Researcher: The target is the terminase small subunit of an unclassified Caudoviricetes phage, possibly just one domain of it, and the binder is an antibody Fv.

Target sequence: MINHYARATPNTRQGKLIEKAMEQAVKETAIKHGNYRDRLQAIELLFFEGYSVPKVSMILSFSERTIQRWKIDFVNSVGKNAGF

Starting design: VH: DVQLQESGPSLVKPSQTLSLTCSVTGDSKTFLLWSWIRKFPGNRLEYMGYVDYAGTTDYNPSLKSRISITRDTSKNQYYLDLNSVTTEDTATYYCANDPMSYWGQGTLVTVSA VL: DIVLTQSPATLSVTPGNSVSLSCRASQSVNRRLHWYQQKSHESPRLLIKYADTRASGIPSRFRGRGRGTRFRLSINSVETEDFGMYFCQQLQSNNNTFGGGTKLEIK

A model of the two together, with the target as the first chain:
């Protein structure tokens, strides 16, 4: 669901819900994490460019475990804010 | 695809505030970071700063006392305010997103008495 | 701030020949470096993202490489539409500074 959201957000009730949940998740990332800029770059690469965790790890010079954790953190935040 | 378009005055007097708008249209794609960049005469590019999807900003230290970047999520618009301009602020101003680097067409702003 | 130094400032080439443009960073930017082309009266056009990945629609004659502090953009068999300015930009620090540019001109 979220992996392709950024390419074409449908102008439906469900699409607008996901869009608002993403806004809130970005806000939570900025509040909760001092490294939020690195996290946002990872999120752009993972979900907007569709890069694999290993490729993003290489690009940003963070371990795959770190990139995977940031991926999961963001997905959970979006899901929480969308009521999933 | 996403399209970005800058708008605002082309002529501003010294000591006034330069105010520009970036309007985003096209695909409903959402980007997380939005930047302003300017190009001086002589082809030098200067990164001015960004606003993120949550409204958090970070500015080029050389502009920090004079710059404000804001957004209106309901309008898909991003704004640049640059206070107390001088003739050295004459440049072509661009909005762009990060890291995807979609750029607007640019708007020339001349600061002249 | 991270300073990007591009060299040479001007590079003259006969179409059909190949060139290589340099961008050096004052400190490591890992692979967080983009290359842009800008022709007169146009917006910058993204060529290479994250050191080595061509942007959509960019011909294969453009190739980026490097990491850390040393980066190069290669253009194989330069075509007449390739003349113009080339800039590197780093995305490691929040102030995403640009290099001073290399002008690619016809010899």
């Amino acid at each position: 669901m979220i992996n392709h959201y950024a390419r074409a957000t449908p102008n439906t009730r469900q699409g607008k819900l996901i869009e608002k949940a993403m806004e809130q998740a970005v806000k939570e990332t900025a509040i909760k994490h001092g490294n939020y800029r690195d996290r946002l770059q990872a999120i752009e690469l993972l979900f907007f460019e569709g890069y694999s965790v290993p490729k993003v790890s290489m690009i940003l010079s963070f371990s795959e475990r770190t990139i995977q954790r940031w991926k999961i953190d963001f997905v959970n935040s979006v899901g929480k804010n969308a009521g999933f | 695809d996403v399209q970005l378009q800058e708008s605002g005055p082309s002529l501003v007097k010294p000591s006034q505030t330069l105010s520009l708008t970036c309007s985003v249209t096209g695909d409903s794609k959402t980007f997380l970071l939005w930047s302003w960049i300017r190009k001086f005469p002589g082809n030098r590019l200067e990164y001015m700063g960004y606003v993120d999807y949550a409204g958090t900003t970070d500015y080029n230290p050389s502009l920090k006392s004079r710059i404000s970047i804001t957004r209106d999520t309901s309008k898909n618009q991003y704004y640049l305010d640059l206070n107390s301009v001088t003739t050295e602020d004459t440049a072509t101003y661009y909005c762009a997103n990060d890291p995807m680097s979609y750029w607007g067409q640019g708007t020339l702003v001349t600061v002249s008495a | 701030d991270i300073v990007l130094t591009q060299s040479p400032a001007t590079l003259s080439v006969t179409p059909g020949n190949s060139v290589s443009l340099s961008c050096r960073a004052s400190q490591s930017v890992n692979r967080r470096l983009h290359w842009y082309q800008q022709k007169s009266h146009e917006s910058p056009r993204l060529l290479i993202k994250y050191a080595d990945t061509r942007a959509s629609g960019i011909p294969s004659r453009f190739r980026g490489r490097g990491r850390g502090t040393r980066f190069r953009l290669s253009i194989n068999s330069v075509e007449t539409e390739d003349f113009g300015m080339y800039f590197c930009q780093q995305l490691q620090s929040n102030n995403n500074t640009f290099g001073g540019g290399t002008k690619l001109e016809i010899k």

What does the site look like?

Modeller: It is mostly helical. Numbering sequentially along each chain, with no antibody scheme, the target offers nonpolar side chains such as Val26, Leu40, Phe48 and Ile59 among polar ones such as Arg37, Asp38, Gln41 and Glu44. The heavy chain covers the area around target Val26 and Leu40, while the light chain reaches target Gln41 and the stretch from Met58 to Ser61. All structures and outcomes here are computed, not measured.

Researcher: What does heavy Asp52→Trp, in CDR-H2, do to the starting design?

Modeller: The mutant is predicted to bind more weakly. The aspartate only grazes target Ala30, Tyr36 and Leu40, and with tryptophan the antibody cannot be placed reliably. There may be too little room for so large a ring.

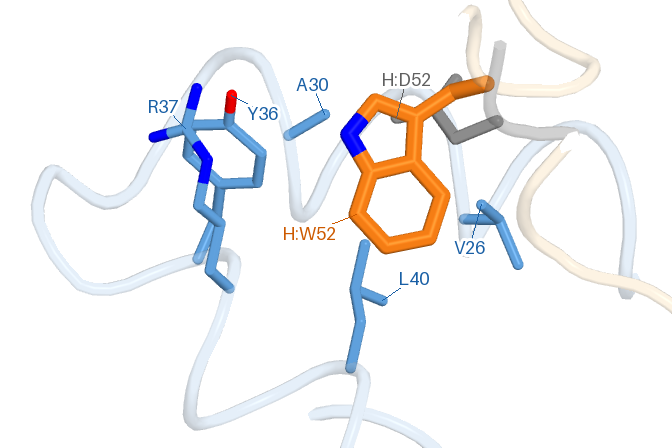
Heavy Asp52→Trp, with the old side chain in gray, the new one in orange and target residues, including Ala30, Tyr36 and Leu40, in blue. Only one of the repeated predictions is pictured each time, with dashes for its possible hydrogen bonds; the text counts only contacts that most of the models share.

Researcher: And light Arg31→Tyr, in CDR-L1?

Modeller: Computed binding goes down. The arginine lies against target Met58 and Ile59, whereas the mutant has no dependable bound structure. A rigid ring may follow that surface less well than a flexible chain.

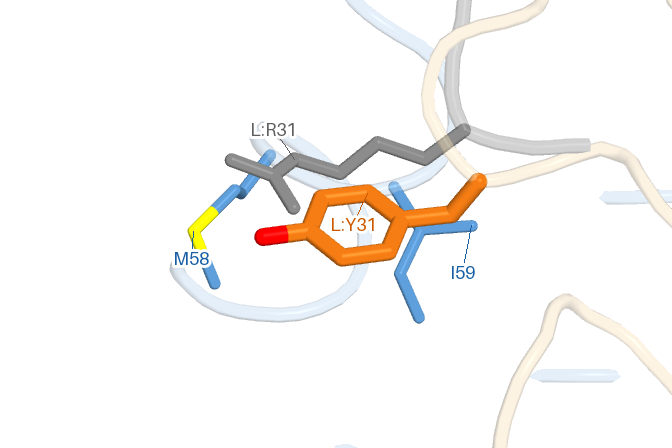
Light Arg31→Tyr beside target Met58 and Ile59.

Researcher: How does heavy Tyr50→Gln, in CDR-H2, fare?

Modeller: It is predicted to weaken binding. The tyrosine rests against target Arg37, which glutamine hardly reaches. An aromatic face is a good partner for arginine, and losing that broad contact is the likely cost.

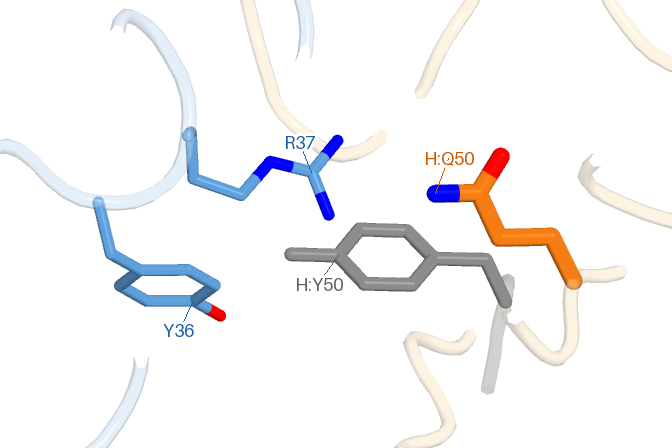
Heavy Tyr50→Gln with target Tyr36 and Arg37.

Researcher: What about heavy Thr56→Glu/light Tyr50→Phe, in CDR-H2 and CDR-L2?

Modeller: This is expected to be a much weaker binder. In the running best, heavy Thr56 meets target Tyr36, and light Tyr50 covers target Leu45 and Ile59. The mutant's placement is uncertain, and I cannot separate the added charge from the lost tyrosine hydroxyl.

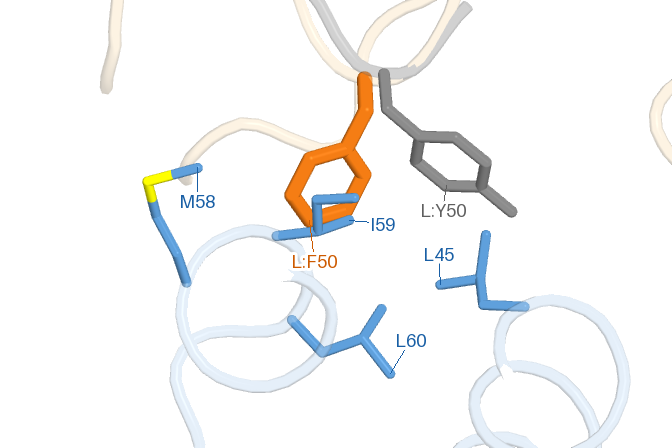
Light Tyr50→Phe, overlaid on the earlier design's pose, near target Leu45 and Ile59.

Researcher: What follows from heavy Leu32→Asn, in CDR-H1?

Modeller: The edit is predicted to be deleterious. The leucine nestles among target Leu40, Ile43, Glu44 and Phe48, a largely nonpolar patch. No trustworthy arrangement emerges for asparagine, but a polar amide would plausibly give up its water there for little return.

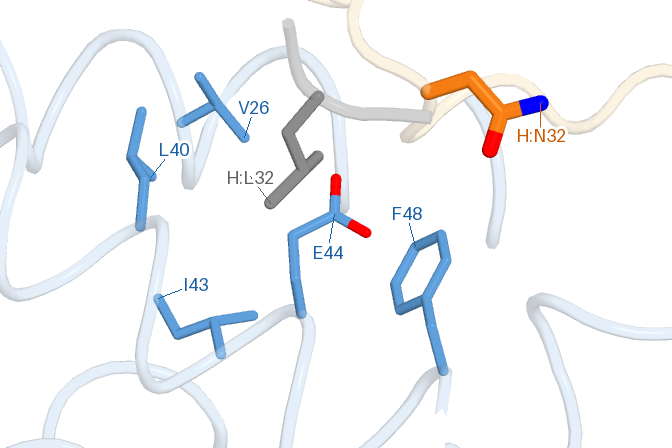
Heavy Leu32→Asn, overlaid on the earlier design's pose, among target Leu40, Ile43, Glu44 and Phe48.

Researcher: And light Arg32→Ser, in CDR-L1?

Modeller: Computed binding goes down sharply. The arginine forms a salt bridge with target Asp38, hydrogen-bonds to target Gln41 and the Leu60 backbone, and leans on that leucine. The mutant complex is unresolved, though serine looks far too short to span this network.

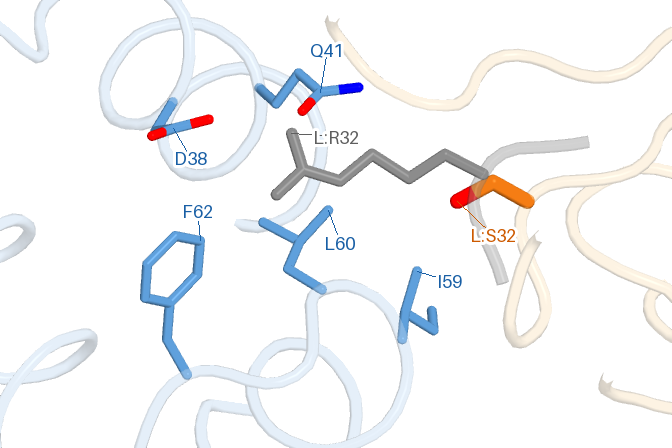
Light Arg32→Ser with target Asp38, Gln41 and Leu60.

Researcher: What does heavy Asp98→Ser do in CDR-H3?

Modeller: This mutant is predicted to bind more tightly and becomes the running best. The aspartate only brushes target Arg37 and Glu44, whereas serine hydrogen-bonds to that glutamate. Light Arg32 also settles against target Gln41. The likely gain is that a neutral hydrogen-bond donor replaces a negative charge near another negative charge.

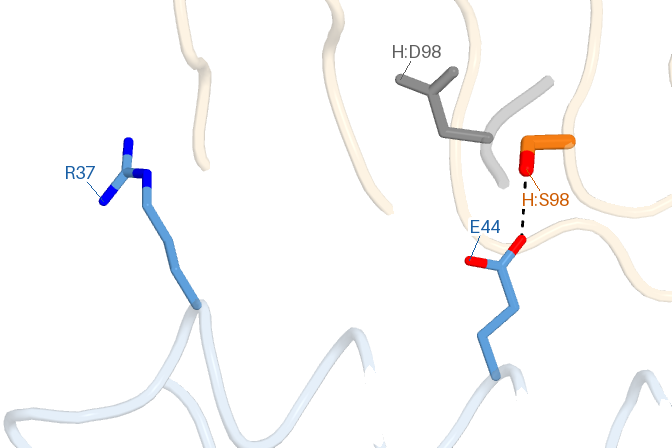
Heavy Asp98→Ser with target Arg37 and Glu44.

Researcher: On that background, what about heavy Pro99→Tyr/light Lys49→His, in CDR-H3 and the light framework?

Modeller: The pair is predicted to weaken binding greatly. Heavy position 99 trades contact with target Glu49 for Glu44. Light Lys49's salt bridge to target Glu49 gives way to a histidine that touches and hydrogen-bonds to target Tyr51. Elsewhere, heavy Asp58 loses its salt bridge to target Arg37, and light Asn30 and Arg32 lose close contact with target Ser61 and Gln41, respectively. The new contacts apparently do not repay these losses.

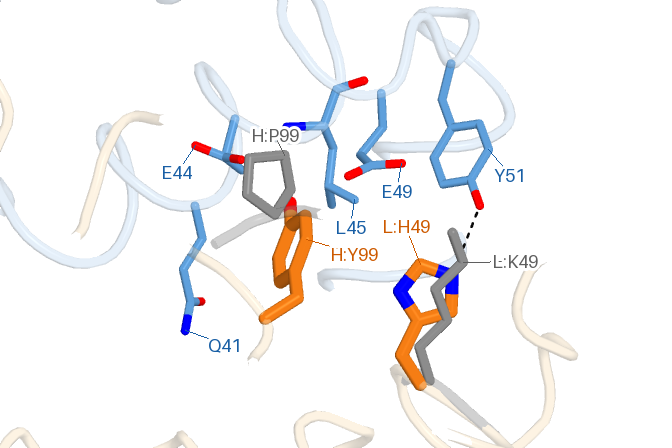
Heavy Pro99→Tyr/light Lys49→His, with the old binder overlaid on the new pose, near target Glu44, Glu49 and Tyr51.

Researcher: How does heavy Asp58→Tyr/light Tyr50→Ile compare?

Modeller: It is expected to be a far weaker binder. It removes the CDR-H2 carboxylate that pairs with target Arg37, along with the light-chain ring lying across target Leu45, Tyr51 and Ile59. Either loss could matter, and there is no reliable structure to consult.

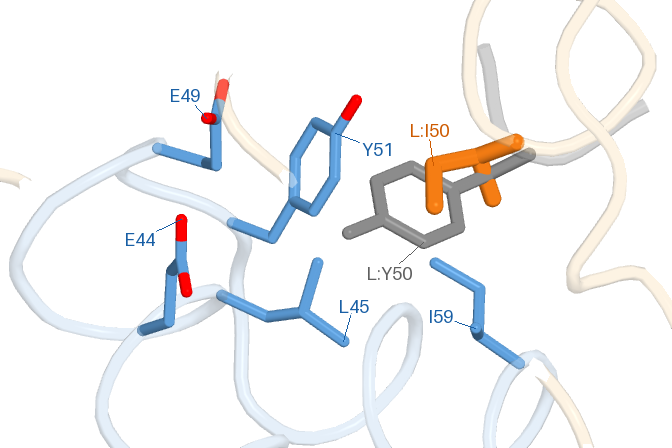
Light Tyr50→Ile beside target Leu45, Tyr51 and Ile59.

Researcher: And heavy Thr30→Trp/light Arg32→Glu?

Modeller: Computed binding goes down steeply, with no clear binding geometry. Heavy Thr30, in CDR-H1, only skims target Phe48. The light-chain edit puts an acid where arginine pairs with target Asp38, so repulsion is a reasonable suspect, although the tryptophan may contribute.

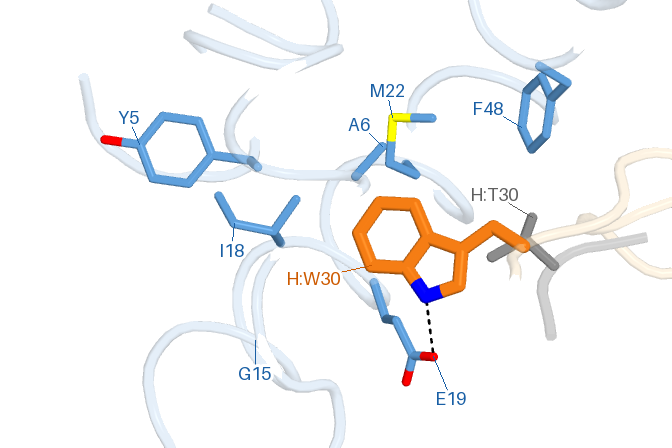
Heavy Thr30→Trp near target Tyr5, Ala6, Glu19 and Phe48.

Researcher: What happens with heavy Leu32→Gln?

Modeller: It is predicted to be strongly deleterious. In the running best, leucine contacts target Leu40, Glu44 and Phe48, while the mutant cannot be positioned with confidence. Amides of both lengths fare poorly, which suggests that this spot needs nonpolar character.

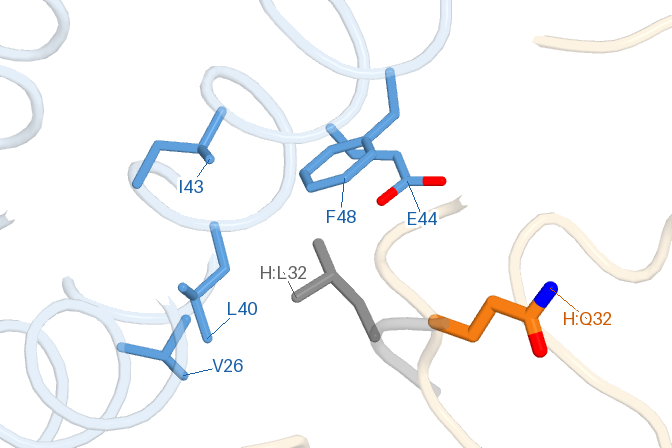
Heavy Leu32→Gln among target Leu40, Glu44 and Phe48.

Researcher: What about heavy Ala54→Tyr, in CDR-H2?

Modeller: The mutant is predicted to bind much more weakly. Alanine's methyl group already sits against target Lys27, on a helix. The tyrosine's position is uncertain, but crowding is a plausible explanation.

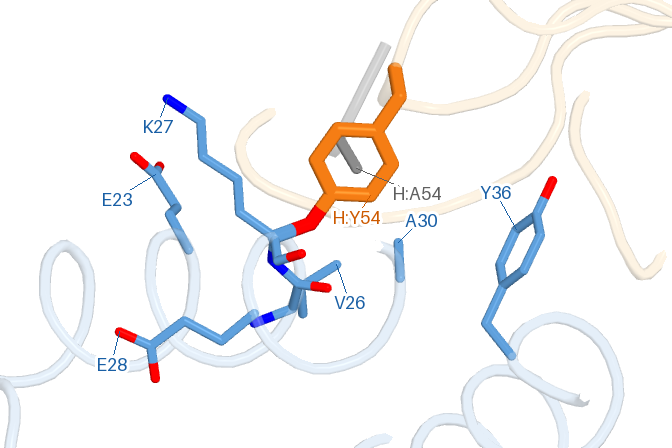
Heavy Ala54→Tyr beside target Glu23, Val26 and Lys27.

Researcher: And light Arg31→Gln?

Modeller: It is predicted to be neutral and is not carried forward. Glutamine gives up arginine's contact with target Met58 but stays against Ile59, with a hydrogen bond between their backbones. Light Asp52 gains a salt bridge to target Lys55, and light Arg67 a hydrogen bond to the target Met58 backbone, while heavy Pro99 leaves target Glu49. These shifts seem to balance, so the charge at light position 31 looks dispensable.

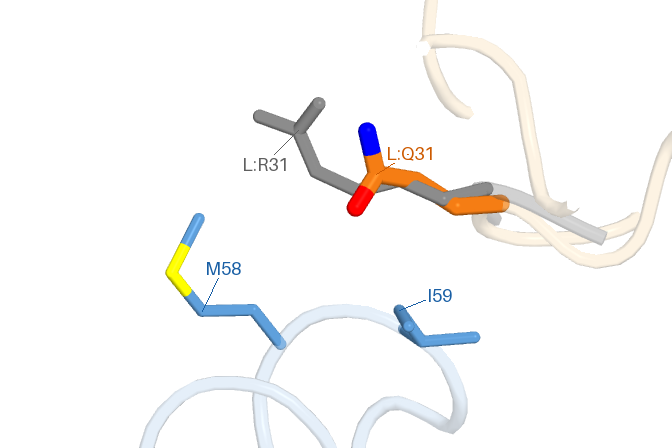
Light Arg31→Gln beside target Met58 and Ile59.

Researcher: How does heavy Thr30→Glu/heavy Thr56→Asp fare?

Modeller: It is predicted to weaken binding severely. Heavy Thr30 is at the fringe of target Phe48 and heavy Thr56 lies on target Tyr36, but the new contacts cannot be assigned. Both mutants with an acid at heavy position 56 do badly, hinting that it is unwelcome, though neither isolates it.

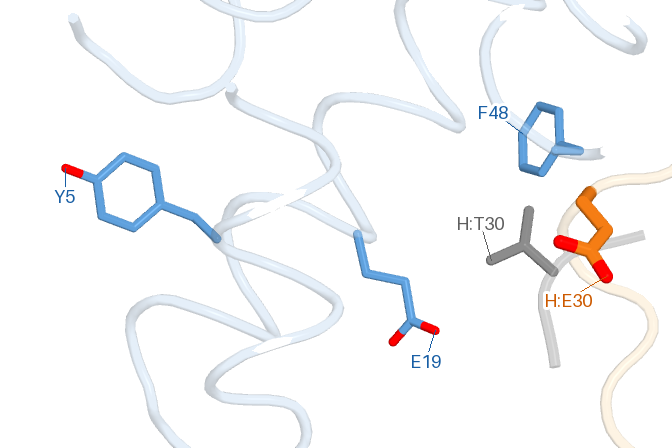
Heavy Thr30→Glu near target Tyr5, Glu19 and Phe48.

Researcher: What of heavy Leu33→Trp/light Asn94→Asp, in CDR-H1 and CDR-L3?

Modeller: Computed binding goes down a long way. Heavy Leu33 scarcely meets target Leu40, while tryptophan presses on target Arg37 and Gln41. Light Asn94 contacts target Arg37, but aspartate finds no steady partner despite its complementary charge. Heavy Asp58 loses its salt bridge to that arginine, heavy Leu32 loses target Phe48, and target Lys27 passes from heavy Ala54 to heavy Tyr53. Together, the edits seem to unsettle their neighbours.

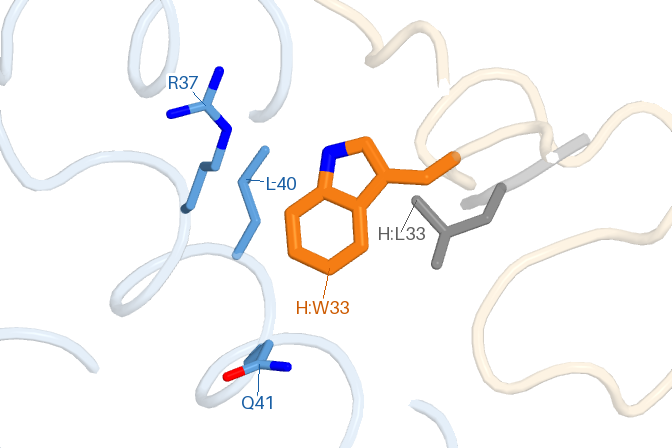
Heavy Leu33→Trp with target Arg37, Leu40 and Gln41.

Researcher: And light Arg32→Lys?

Modeller: This is expected to be a weaker binder. Lysine still touches target Gln41 and Leu60 and hydrogen-bonds to the glutamine, but the links to target Asp38 and the Leu60 backbone disappear. Light Asn30 also loses close contact with target Ser61. Positive charge alone seems insufficient, probably because arginine's broad guanidinium group can serve several partners at once.

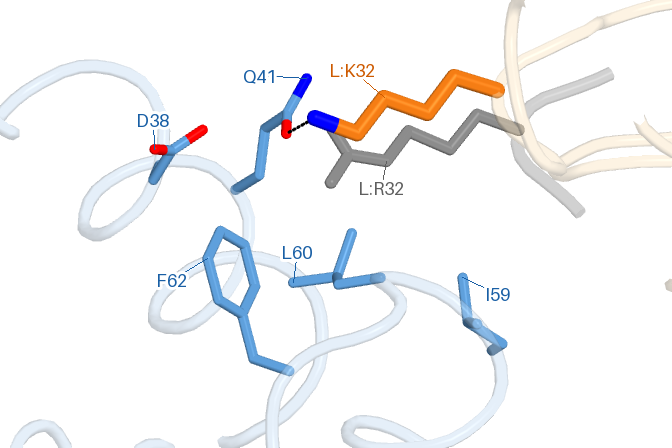
Light Arg32→Lys with target Asp38, Gln41 and Leu60.

Researcher: What does heavy Thr30→Arg/heavy Tyr53→Leu do?

Modeller: The pair is predicted to strengthen binding, and both edits join the running best. Arginine, like threonine, only skirts target Phe48. The leucine, in CDR-H2, keeps tyrosine's contacts with target Glu23 and Phe48 and adds Val26, although light Arg32 sits less closely on target Gln41. A better nonpolar fit may help, but neither edit can take the credit alone.

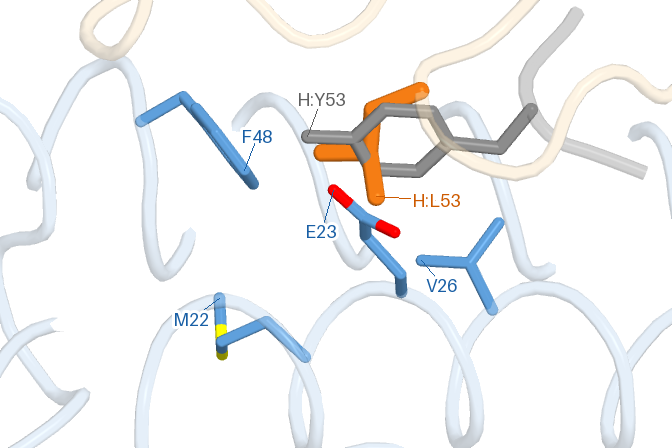
Heavy Tyr53→Leu among target Met22, Glu23, Val26 and Phe48.

Researcher: And heavy Ala54→Gly?

Modeller: Computed binding goes up, and the edit is kept. Alanine now rests on target Val26 and Lys27, whereas glycine makes only faint contact with them and with target Glu23. Heavy Thr56 gains contact with target Ala30, while heavy Leu53 loses target Phe48. Removing the methyl may let the loop settle better along the helix, which would also fit the poor result with tyrosine.

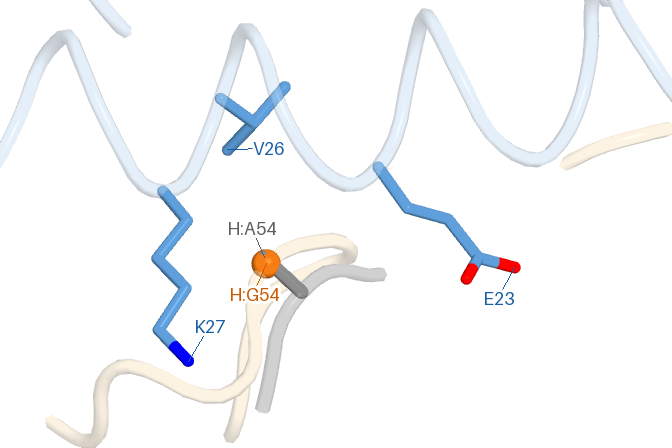
Heavy Ala54→Gly beside target Glu23, Val26 and Lys27.

Researcher: Which design is best overall?

Modeller: The one carrying heavy Thr30→Arg/Tyr53→Leu/Ala54→Gly/Asp98→Ser, with the light chain unchanged. It is predicted to bind far more tightly than the start, and its interface is modelled with confidence. In that complex, heavy Arg30 lies against target Tyr5 and Ala6, and heavy Asp52 hydrogen-bonds to target Tyr36.

Final design: VH: DVQLQESGPSLVKPSQTLSLTCSVTGDSKRFLLWSWIRKFPGNRLEYMGYVDLGGTTDYNPSLKSRISITRDTSKNQYYLDLNSVTTEDTATYYCANSPMSYWGQGTLVTVSA VL: DIVLTQSPATLSVTPGNSVSLSCRASQSVNRRLHWYQQKSHESPRLLIKYADTRASGIPSRFRGRGRGTRFRLSINSVETEDFGMYFCQQLQSNNNTFGGGTKLEIK

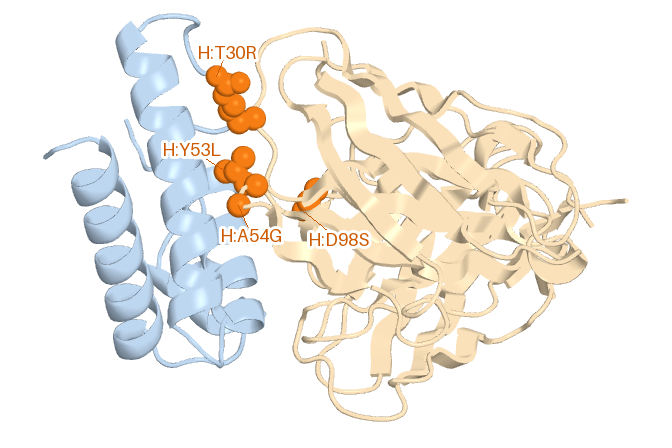
The whole final complex, with the target in pale blue, the binder in pale orange and the side chains that differ from the start as orange spheres.

Researcher: So what does this target want from a binder?

Modeller: For its polar residues, the predictions favor closely matched partners: light Arg32 for target Asp38, Gln41 and the Leu60 backbone, and a small neutral donor, heavy Ser98, for target Glu44. They also favor keeping the salt bridges from heavy Asp58 to target Arg37 and from light Lys49 to target Glu49, though that evidence comes from paired edits.

For packing, they favor nonpolar heavy Leu32 against target Leu40 and Phe48, an aromatic ring at heavy position 50, and glycine at heavy position 54. Heavy Leu53 by target Val26 and light Tyr50 over target Leu45 and Ile59 also look useful, with less direct support.

They disfavor bulky rings at heavy positions 52 and 54, amides at heavy position 32, tyrosine at light position 31, and replacing light Arg32, even with lysine. Acids at heavy position 56 are also suspect.